# An antibody Fv against a DUF4902 protein from Herbaspirillum huttiense

The surface covered by this Fv was a patch of helices and adjoining loops on the DUF4902 domain-containing protein of Herbaspirillum huttiense. It presented tryptophans and aliphatic side chains, mixed with charged and polar groups.

Target sequence: MTTPHFDRHISVWMEKLDSSIWLECDGMTRCLSMLLTRLAVPHQVLIGQLTLRGAESPLHWWIQLADGRLIDLRARMWLGHSREVPHGLFSPTPHMLYRATNTLVVEIDPWLFQVLSGQSMEEFF

Starting Fv: VH: EVQLVESGGGLVQPGGSLRLSCAASGFTFSRTIMHWVRQAPGKGLEWVASIYPNSDYISYADSVKGRFTISADTSKNTAYLQMNSLRAEDTAVYYCARSGSGDYSDISLAFALQYWGQGTLVTVSS VL: DIQMTQSPSSLSASVGDRVTITCRASQSIKNYLAWYQQKPGKAPKLLIYSASTLQSGVPSRFSGSRSGTDFTLTISSLQPEDFATYYCQQGLPRFTFGQGTKVEIK

Predicted complex (target, then binder):
């Protein structure tokens, strides 16, 4: 589940979903979780806050993979469009304080996936 | 036959609250998204909020975030809009609308408002 | 948010005229575009969804088309009951409407 082939797969998904600029962190994370669940990839949907260099997000959603890496495509909607703000699939550094207060299990819903992203789930496989 | 009936509109002072209801009949909330759309007197249509009851996915227009809350009670086939901290610019006819066909038969209807209620007037005035 | 620019804001026409109303989306919305008719004091009525699919019960004189991010509603031969205000709407999350086009009798 954490091979270079897997990382390339996730990268394609992220690129396709990132083009859905109307999606905020919650809709984006729901779509990502559905794709991961379809491939039986262990992960958690986490809800809480990100603090970076003293700046704190409002309520924010992201994914944590079993290997400890995160997927976050919408941190920049809160903290600005600088390369210091994380985006994509990454290992968190000590300067990226992700604090979860809730988690959620997202069930696969291909109808909702298309409503949110404007793309069918089948386009991702 | 699909019907949507709004209620709860009226006159309220600025800073006040109102709760709108949208009673639905002729379908269940499966594979449907319920919306509130408003229209100020003499103005165009403005989307306010949406709810997908199956997963509690909710979205709001920026103009109402933090002040309005959309909800649904699937056992009563009813959607609600709780409006707090009302302002004069919230004065409008509020329509309840449905997207989605209630099944998988045509995803295209998820992107359009096929059914509308008659509207309920909310007036925010001193 | 996706902005919908609708034109014209109003037009005058006679019964029998061909009427064209346009909307432009600020970015690609594929075919997720609907057209509505609204008469004074009434709720909007869906005419066209998926850019070009006619809603059941809507007369065939109404048609819709898409070229990229430009969308067109056409009424081939205007009838007395077609004098109304028309709106386009993009169907991706956080719906947005065009500002409307009032079609008036000349």
């Amino acid at each position: 589940m954490t091979t270079p082939h897997f990382d390339r797969h996730i990268s394609v998904w992220m690129e396709k979903l990132d083009s859905s600029i109307w999606l905020e962190c919650d809709g984006m994370t729901r779509c990502l979780s559905m794709l991961l669940t379809r491939l039986a990839v262990p992960h958690q949907v986490l809800i809480g806050q990100l603090t970076l260099r003293g700046a704190e997000s409002p309520l924010h959603w992201w994914i944590q993979l079993a290997d400890g890496r995160l997927i976050d495509l919408r941190a920049r909607m809160w903290l600005g469009h600088s390369r210091e703000v994380p985006h994509g699939l990454f290992s968190p550094t000590p300067h990226m304080l992700y604090r979860a207060t809730n988690t959620l299990v997202v069930e696969i819903d291909p109808w909702l996936f298309q409503v949110l992203s404007g793309q069918s789930m089948e386009e991702f496989f | 036959e699909v019907q949507l009936v709004e209620s709860g509109g009226g006159l309220v002072q600025p800073g006040g609250s109102l709760r709108l209801s949208c009673a639905a009949s002729g379908f269940t909330f499966s594979r449907t998204i319920m919306h509130w759309v408003r229209q100020a007197p003499g103005k165009g249509l403005e989307w306010v909020a949406s709810i997908y009851p199956n997963s509690d996915y909710i979205s709001y227009a920026d103009s109402v975030k933090g002040r309005f809350t959309i909800s649904a009670d699937t056992s009563k086939n009813t959607a609600y809009l709780q409006m707090n901290s009302l302002r004069a610019e919230d004065t409008a006819v509020y329509y309840c609308a449905r997207s989605g066909s209630g099944d998988y038969s045509d995803i295209s209807l998820a992107f359009a408002l096929q059914y509308w209620g008659q509207g309920t007037l909310v007036t925010v005035s001193s | 948010d996706i902005q919908m620019t609708q034109s014209p804001s109003s037009l005058s026409a006679s019964v029998g005229d061909r009427v064209t109303i346009t909307c432009r989306a600020s970015q690609s919305i594929k075919n997720y575009l609907a057209w509505y008719q609204q008469k004074p004091g009434k709720a909007p009525k869906l005419l066209i969804y998926s850019a070009s699919t006619l809603q059941s019960g809507v007369p065939s004189r109404f048609s819709g088309s898409r070229s990229g991010t430009d969308f067109t509603l056409t009424i081939s031969s205007l009838q007395p009951e077609d004098f109304a205000t028309y709106y386009c709407q993009q169907g991706l999350p956080r719906f947005t409407f065009g500002q409307g086009t009032k079609v008036e009798i000349k």

All structures and rankings here were computed, and none was confirmed by experiment. Binder residues are marked VH or VL, and unmarked residues belong to the target. Numbering is sequential along each chain and follows no antibody scheme. Each step was made on the best design so far, the template, and ranked against it.

## CDR-H2 and CDR-L1

Step 1 combined VH Ser55Asp with VL Tyr32Arg and ranked better than the starting Fv. VH Asp55 kept the serine's backbone hydrogen bond to Arg30 and added packing against Asp109 and Leu112, although this brought like charges together. Nearby, VH Asn54 gained a hydrogen bond to Asp109, VH Asp56 gained a backbone hydrogen bond to Arg30, and VH Tyr57 reached Leu112.

VL Arg32 lay against Trp22, giving up the tyrosine's hydrogen bonds to Gln114 and the Gly118 backbone. The salt bridge from VH Lys65 to Glu24 also disappeared. A closer fit of CDR-H2, or the favorable pairing of arginine with an indole ring, may have outweighed the losses. Both substitutions entered the template.

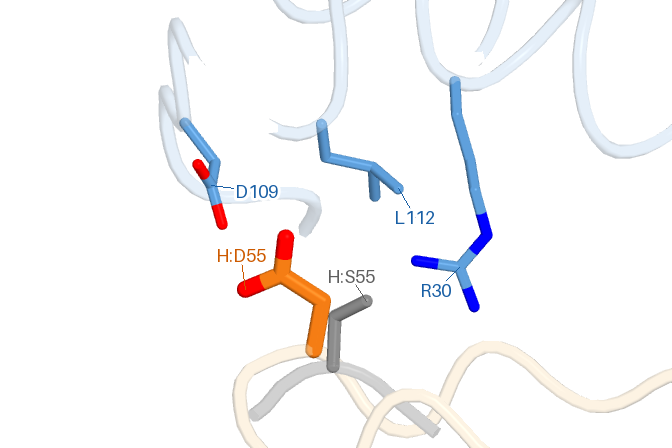
VH Ser55Asp beside Arg30, Asp109 and Leu112, with the old side chain in gray, the new one in orange and target residues in blue. Only one of the repeated predictions is pictured each time, with dashes for its possible hydrogen bonds; the discussion ignores those that don't recur across predictions.

In step 2, VH Asp55Gly with VL Arg32Lys ranked far worse. The glycine retained the backbone bond to Arg30 but had no side chain to rest on Asp109 and Leu112, while the lysine left Trp22 and only grazed Gln114 and Gly118. The Fv shifted on the target, and VH Asn54 lost its bond to Asp109. Either substitution could have been responsible, and neither was kept.

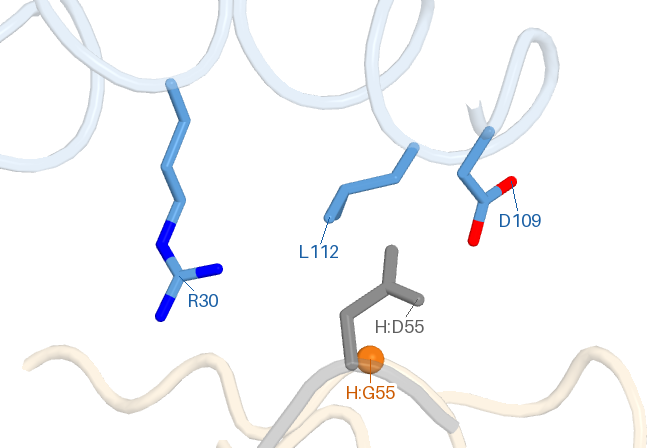
VH Asp55Gly with target residues Arg30, Asp109 and Leu112.

VH Asp55Trp and VL Arg32Ser, in step 3, also ranked far worse. The Fv could not be placed reliably, so there were no new contacts to compare. Tryptophan may have been too bulky beside Asp109 and Leu112, or serine too short to reach Trp22.

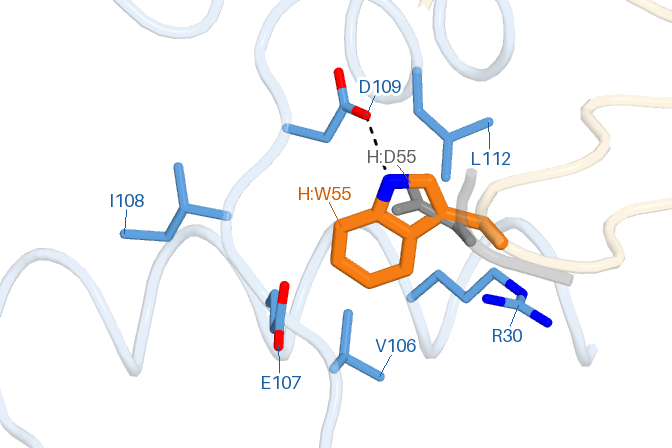
VH Asp55Trp near Arg30, Leu112 and the target stretch from Val106 to Asp109.

## CDR-H3 and CDR-L3

Step 4 paired VH Asp103Leu with VL Leu92Gln, and the design ranked worse. VH Asp103 had only brushed Trp111, and leucine there found no lasting contact. VL Gln92 sat more fully against Trp22 than its predecessor had. Elsewhere, VH Lys65 regained its salt bridge and VL Lys30 bonded to the Gly118 backbone, but VH Asp62 approached the similarly charged Glu24. That repulsion may have tipped the balance, along with the loss of the VH Asn54 hydrogen bond and some packing on Trp111 and Val115.

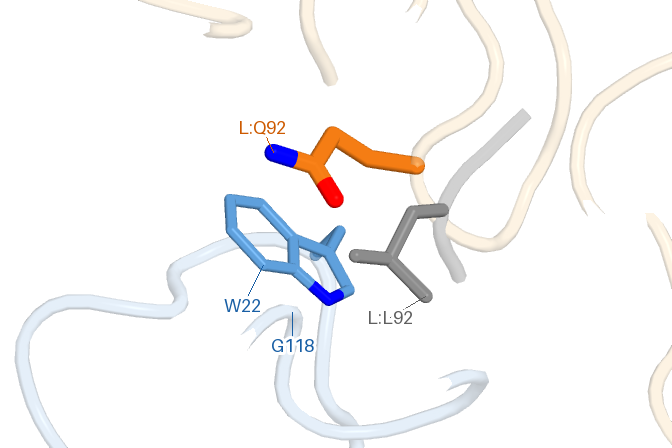
VL Leu92Gln near Trp22 and Gly118, with the old binder superimposed on the new pose.

With VH Gly102Pro and VH Phe111Tyr, step 5 ranked better. The tyrosine preserved the phenylalanine's packing against Val115 and added a hydrogen bond to that residue's backbone, a natural use for its extra hydroxyl. Neither glycine nor proline at VH position 102 touched the target consistently, though proline could have stiffened the loop. The new bond was the more visible explanation, but the two changes were never separated. Both were carried into the template.

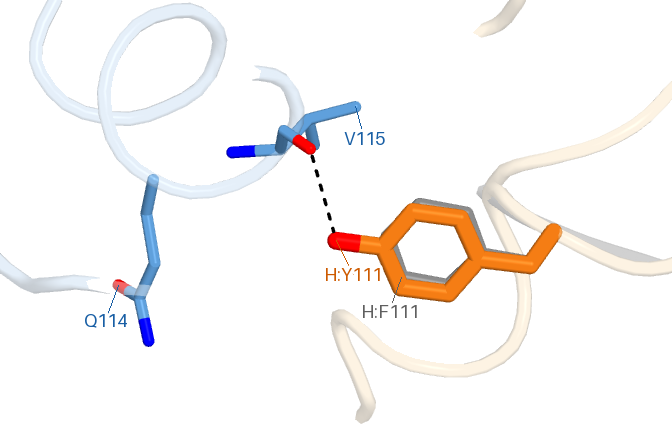
VH Phe111Tyr alongside Gln114 and Val115 of the target.

## Around Asp109 and Glu24

Step 6, VH Tyr52Ile plus VL Arg94Lys, ranked worse than this new template. VH Tyr52 had hydrogen-bonded to Asp109 while lying against Asp109, Trp111 and Leu112. Isoleucine, shorter and without a hydroxyl, reached only Trp111, and VH Asp55, VH Tyr57 and VH Ala110 each lost some packing too. At VL position 94, the salt bridge with Glu24 dwindled to a marginal contact even though lysine kept the positive charge.

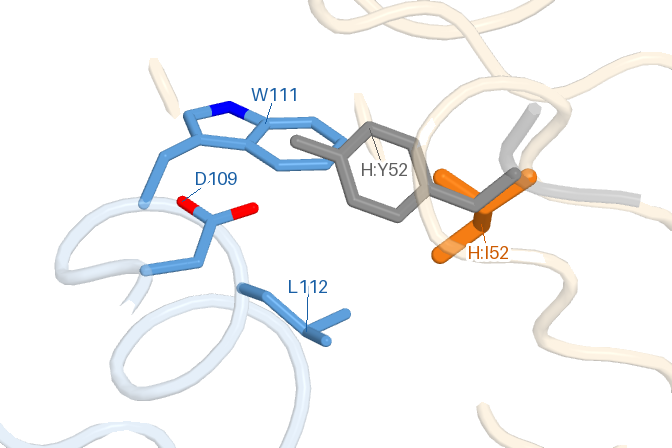
VH Tyr52Ile with Asp109, Trp111 and Leu112 of the target.

The pair in step 7, VH Thr32Val and VH Tyr52Met, ranked far worse. Valine lost the threonine's faint contact with Trp111. Methionine settled against Leu112 and Val115, leaving Asp109 and Trp111, and the surrounding packing suffered as in step 6. A new salt bridge from VH Arg31 to Asp109 did not rescue the design. Together, these steps suggested that hydrophobic bulk alone could not replace the tyrosine's ring and hydroxyl.

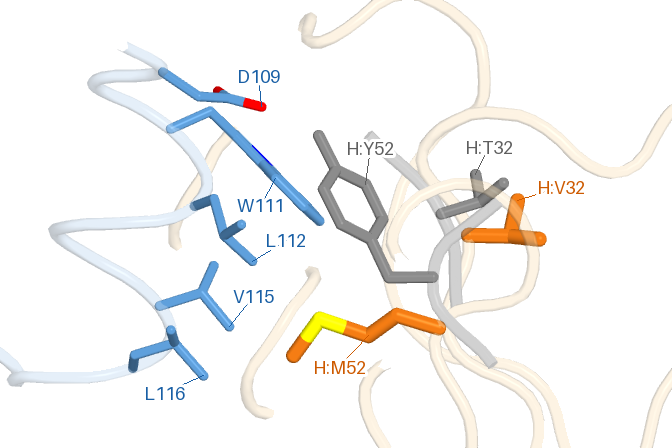
VH Tyr52Met and VH Thr32Val shown with Asp109, Trp111, Leu112, Val115 and Leu116.

## Loops around Trp111 and Trp22

Step 8 introduced VH Asp55Leu and VH Ala110Thr and ranked far worse. No dependable binding pose emerged. In the template, VH Ala110 fitted against Trp111 and Val115, where a branched side chain might have been crowded. Leucine also removed the polar group from VH position 55, which might have unsettled CDR-H2.

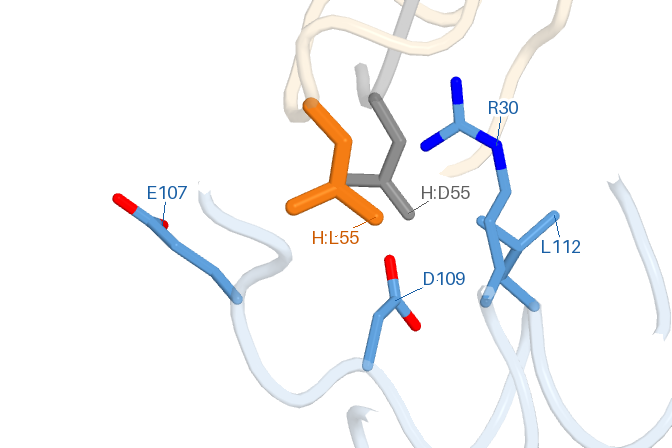
VH Asp55Leu among target residues Arg30, Glu107, Asp109 and Leu112.

VH Arg31Asn with VL Lys30Gly ranked worse in step 9. Asparagine still lay against Trp111, as arginine had, whereas glycine lost the lysine's contact with Trp22. Uncovering part of that tryptophan was a plausible cost, although the pair also removed positive charge facing an acidic target.

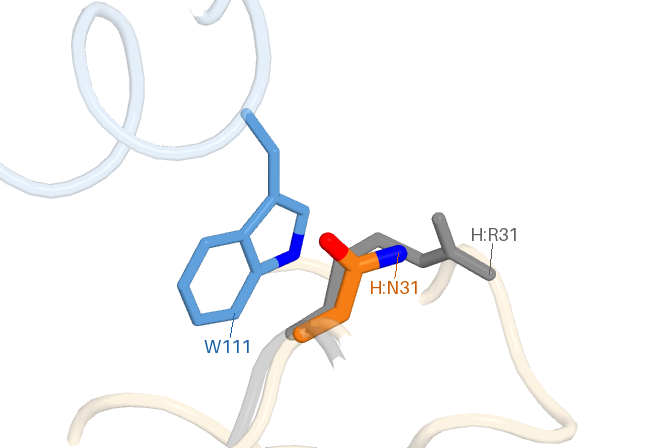
VH Arg31Asn next to the target's Trp111.

For step 10, VH Gly100Lys was joined by VL Ser28Tyr, and the result ranked far worse. The glycine's slight contact with Trp111 vanished, the tyrosine merely skimmed Ile21 as serine had, and VH Tyr52 stopped packing against Asp109. These modest changes did not explain so large a drop. CDR-H3 may have needed glycine's backbone freedom at that position.

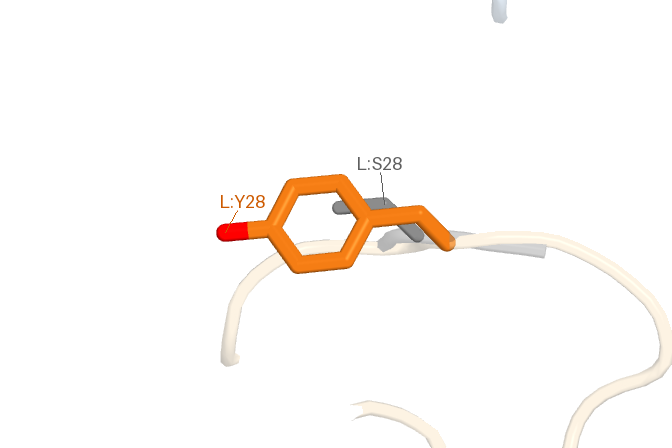
VL Ser28Tyr, with no target residue near enough to be drawn.

Step 11 tested VH Asp55Gln with VH Ala110Val, which ranked far worse. Glutamine kept the aspartate's packing and backbone bond, removed the like-charge pairing, and added packing on Glu107 and a hydrogen bond to its backbone. Valine still touched Trp111 and Val115, but VH Tyr111 no longer rested on Val115. The contacts explained little of the drop, though the larger valine may have displaced its neighbor. Extra contacts were thus no guarantee of a better rank.

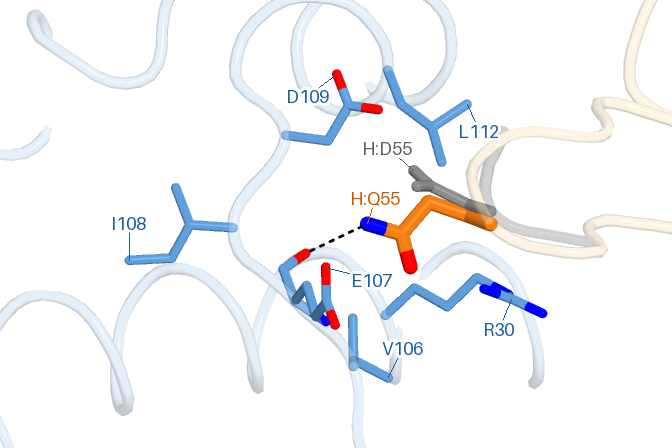
VH Asp55Gln with Arg30, Leu112 and target residues Val106 through Asp109.

## The helical face and the Glu24 loop

In step 12, VH Ile107Val and VL Arg94Asn ranked about level with the template, which was retained. Valine covered Trp111, Gln114 and Val115 just as isoleucine had, while asparagine gave up the salt bridge and scarcely reached Glu24. Unless the effects cancelled, that bridge contributed little, which would make the loss of VH Tyr52 the likelier problem in step 6.

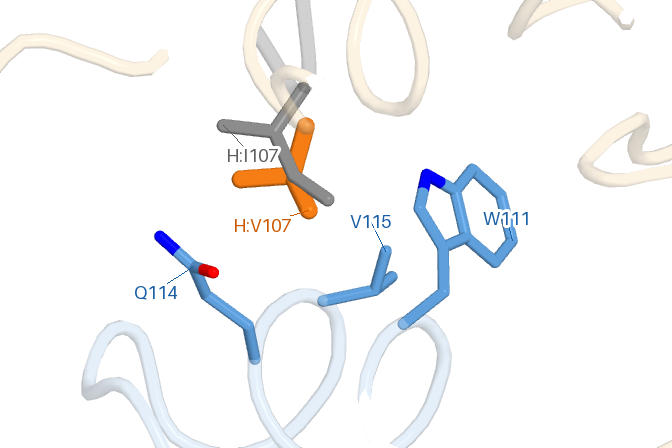
VH Ile107Val beside Trp111, Gln114 and Val115.

VH Tyr57Lys together with VH Ile107Pro ranked far worse in step 13. The prediction left the Fv's placement uncertain. VH Tyr57 had spanned Arg30, Leu112 and Leu116, and lysine would have replaced that broad ring with a positive charge near an arginine. Proline might also have bent CDR-H3 away from Trp111, Gln114 and Val115.

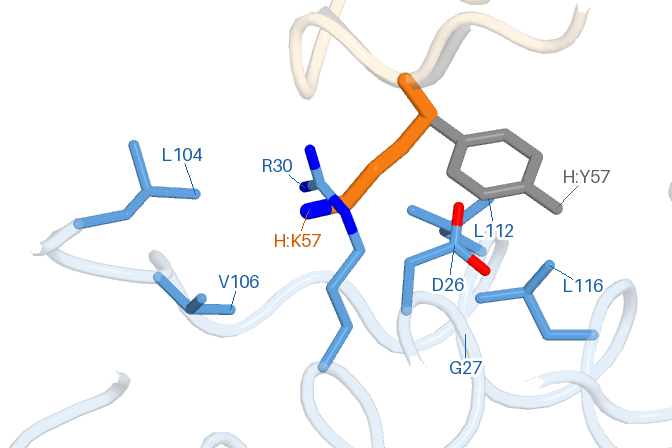
VH Tyr57Lys overlaid on the earlier design's pose, with target residues including Asp26, Arg30, Leu112 and Leu116.

Step 14 brought together VH Tyr52Pro and VH Tyr57Leu, and it ranked far worse. Again, no trustworthy pose was found. The tyrosines had jointly covered the surface from Arg30 across Leu112 to Trp111, so losing their rings probably removed much of the fit of CDR-H2. Proline may have distorted the backbone as well.

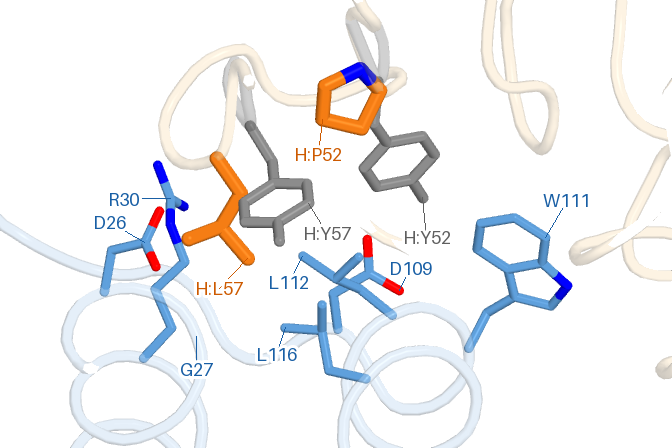
VH Tyr57Leu and VH Tyr52Pro overlaid on the earlier design's pose, with Asp26, Gly27, Arg30, Asp109, Trp111, Leu112 and Leu116.

## The whole interface

The best design was the template from step 5, carrying VH Ser55Asp, VH Gly102Pro, VH Phe111Tyr and VL Tyr32Arg. It ranked far better than the starting Fv, and its interface was predicted with confidence.

Final Fv: VH: EVQLVESGGGLVQPGGSLRLSCAASGFTFSRTIMHWVRQAPGKGLEWVASIYPNDDYISYADSVKGRFTISADTSKNTAYLQMNSLRAEDTAVYYCARSGSPDYSDISLAYALQYWGQGTLVTVSS VL: DIQMTQSPSSLSASVGDRVTITCRASQSIKNRLAWYQQKPGKAPKLLIYSASTLQSGVPSRFSGSRSGTDFTLTISSLQPEDFATYYCQQGLPRFTFGQGTKVEIK

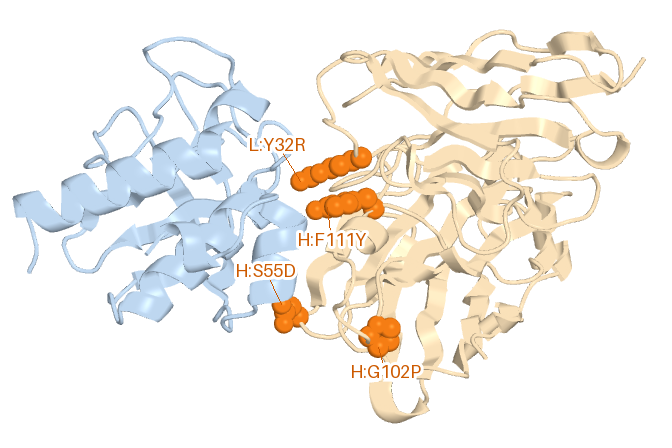
The final complex, with the target in pale blue, the binder in pale orange and side chains that differ from the start as orange spheres.

The predictions favored a binder whose VH loops covered Trp111, Leu112, Val115 and Leu116 and made hydrogen bonds around them. In CDR-H2, this meant VH Tyr52 bonding to Asp109, aromatic VH Tyr57 beside Arg30, and short, polar VH Asp55 despite the nearby negative charge. In CDR-H3, it meant isoleucine or valine at VH position 107, a small VH Ala110, and VH Tyr111 reaching the Val115 backbone, accompanied by VH Pro102. At Trp22, the favored designs placed long cationic side chains, VL Lys30 and VL Arg32, alongside VL Pro93. The salt bridge to Glu24 appeared dispensable.

Because substitutions always came in pairs, these preferences remained inferences. On that evidence, the predictions argued against removing the CDR-H2 tyrosines, replacing VH Asp55, enlarging VH Gly100 or VH Ala110, and shortening the VL side chains that covered Trp22.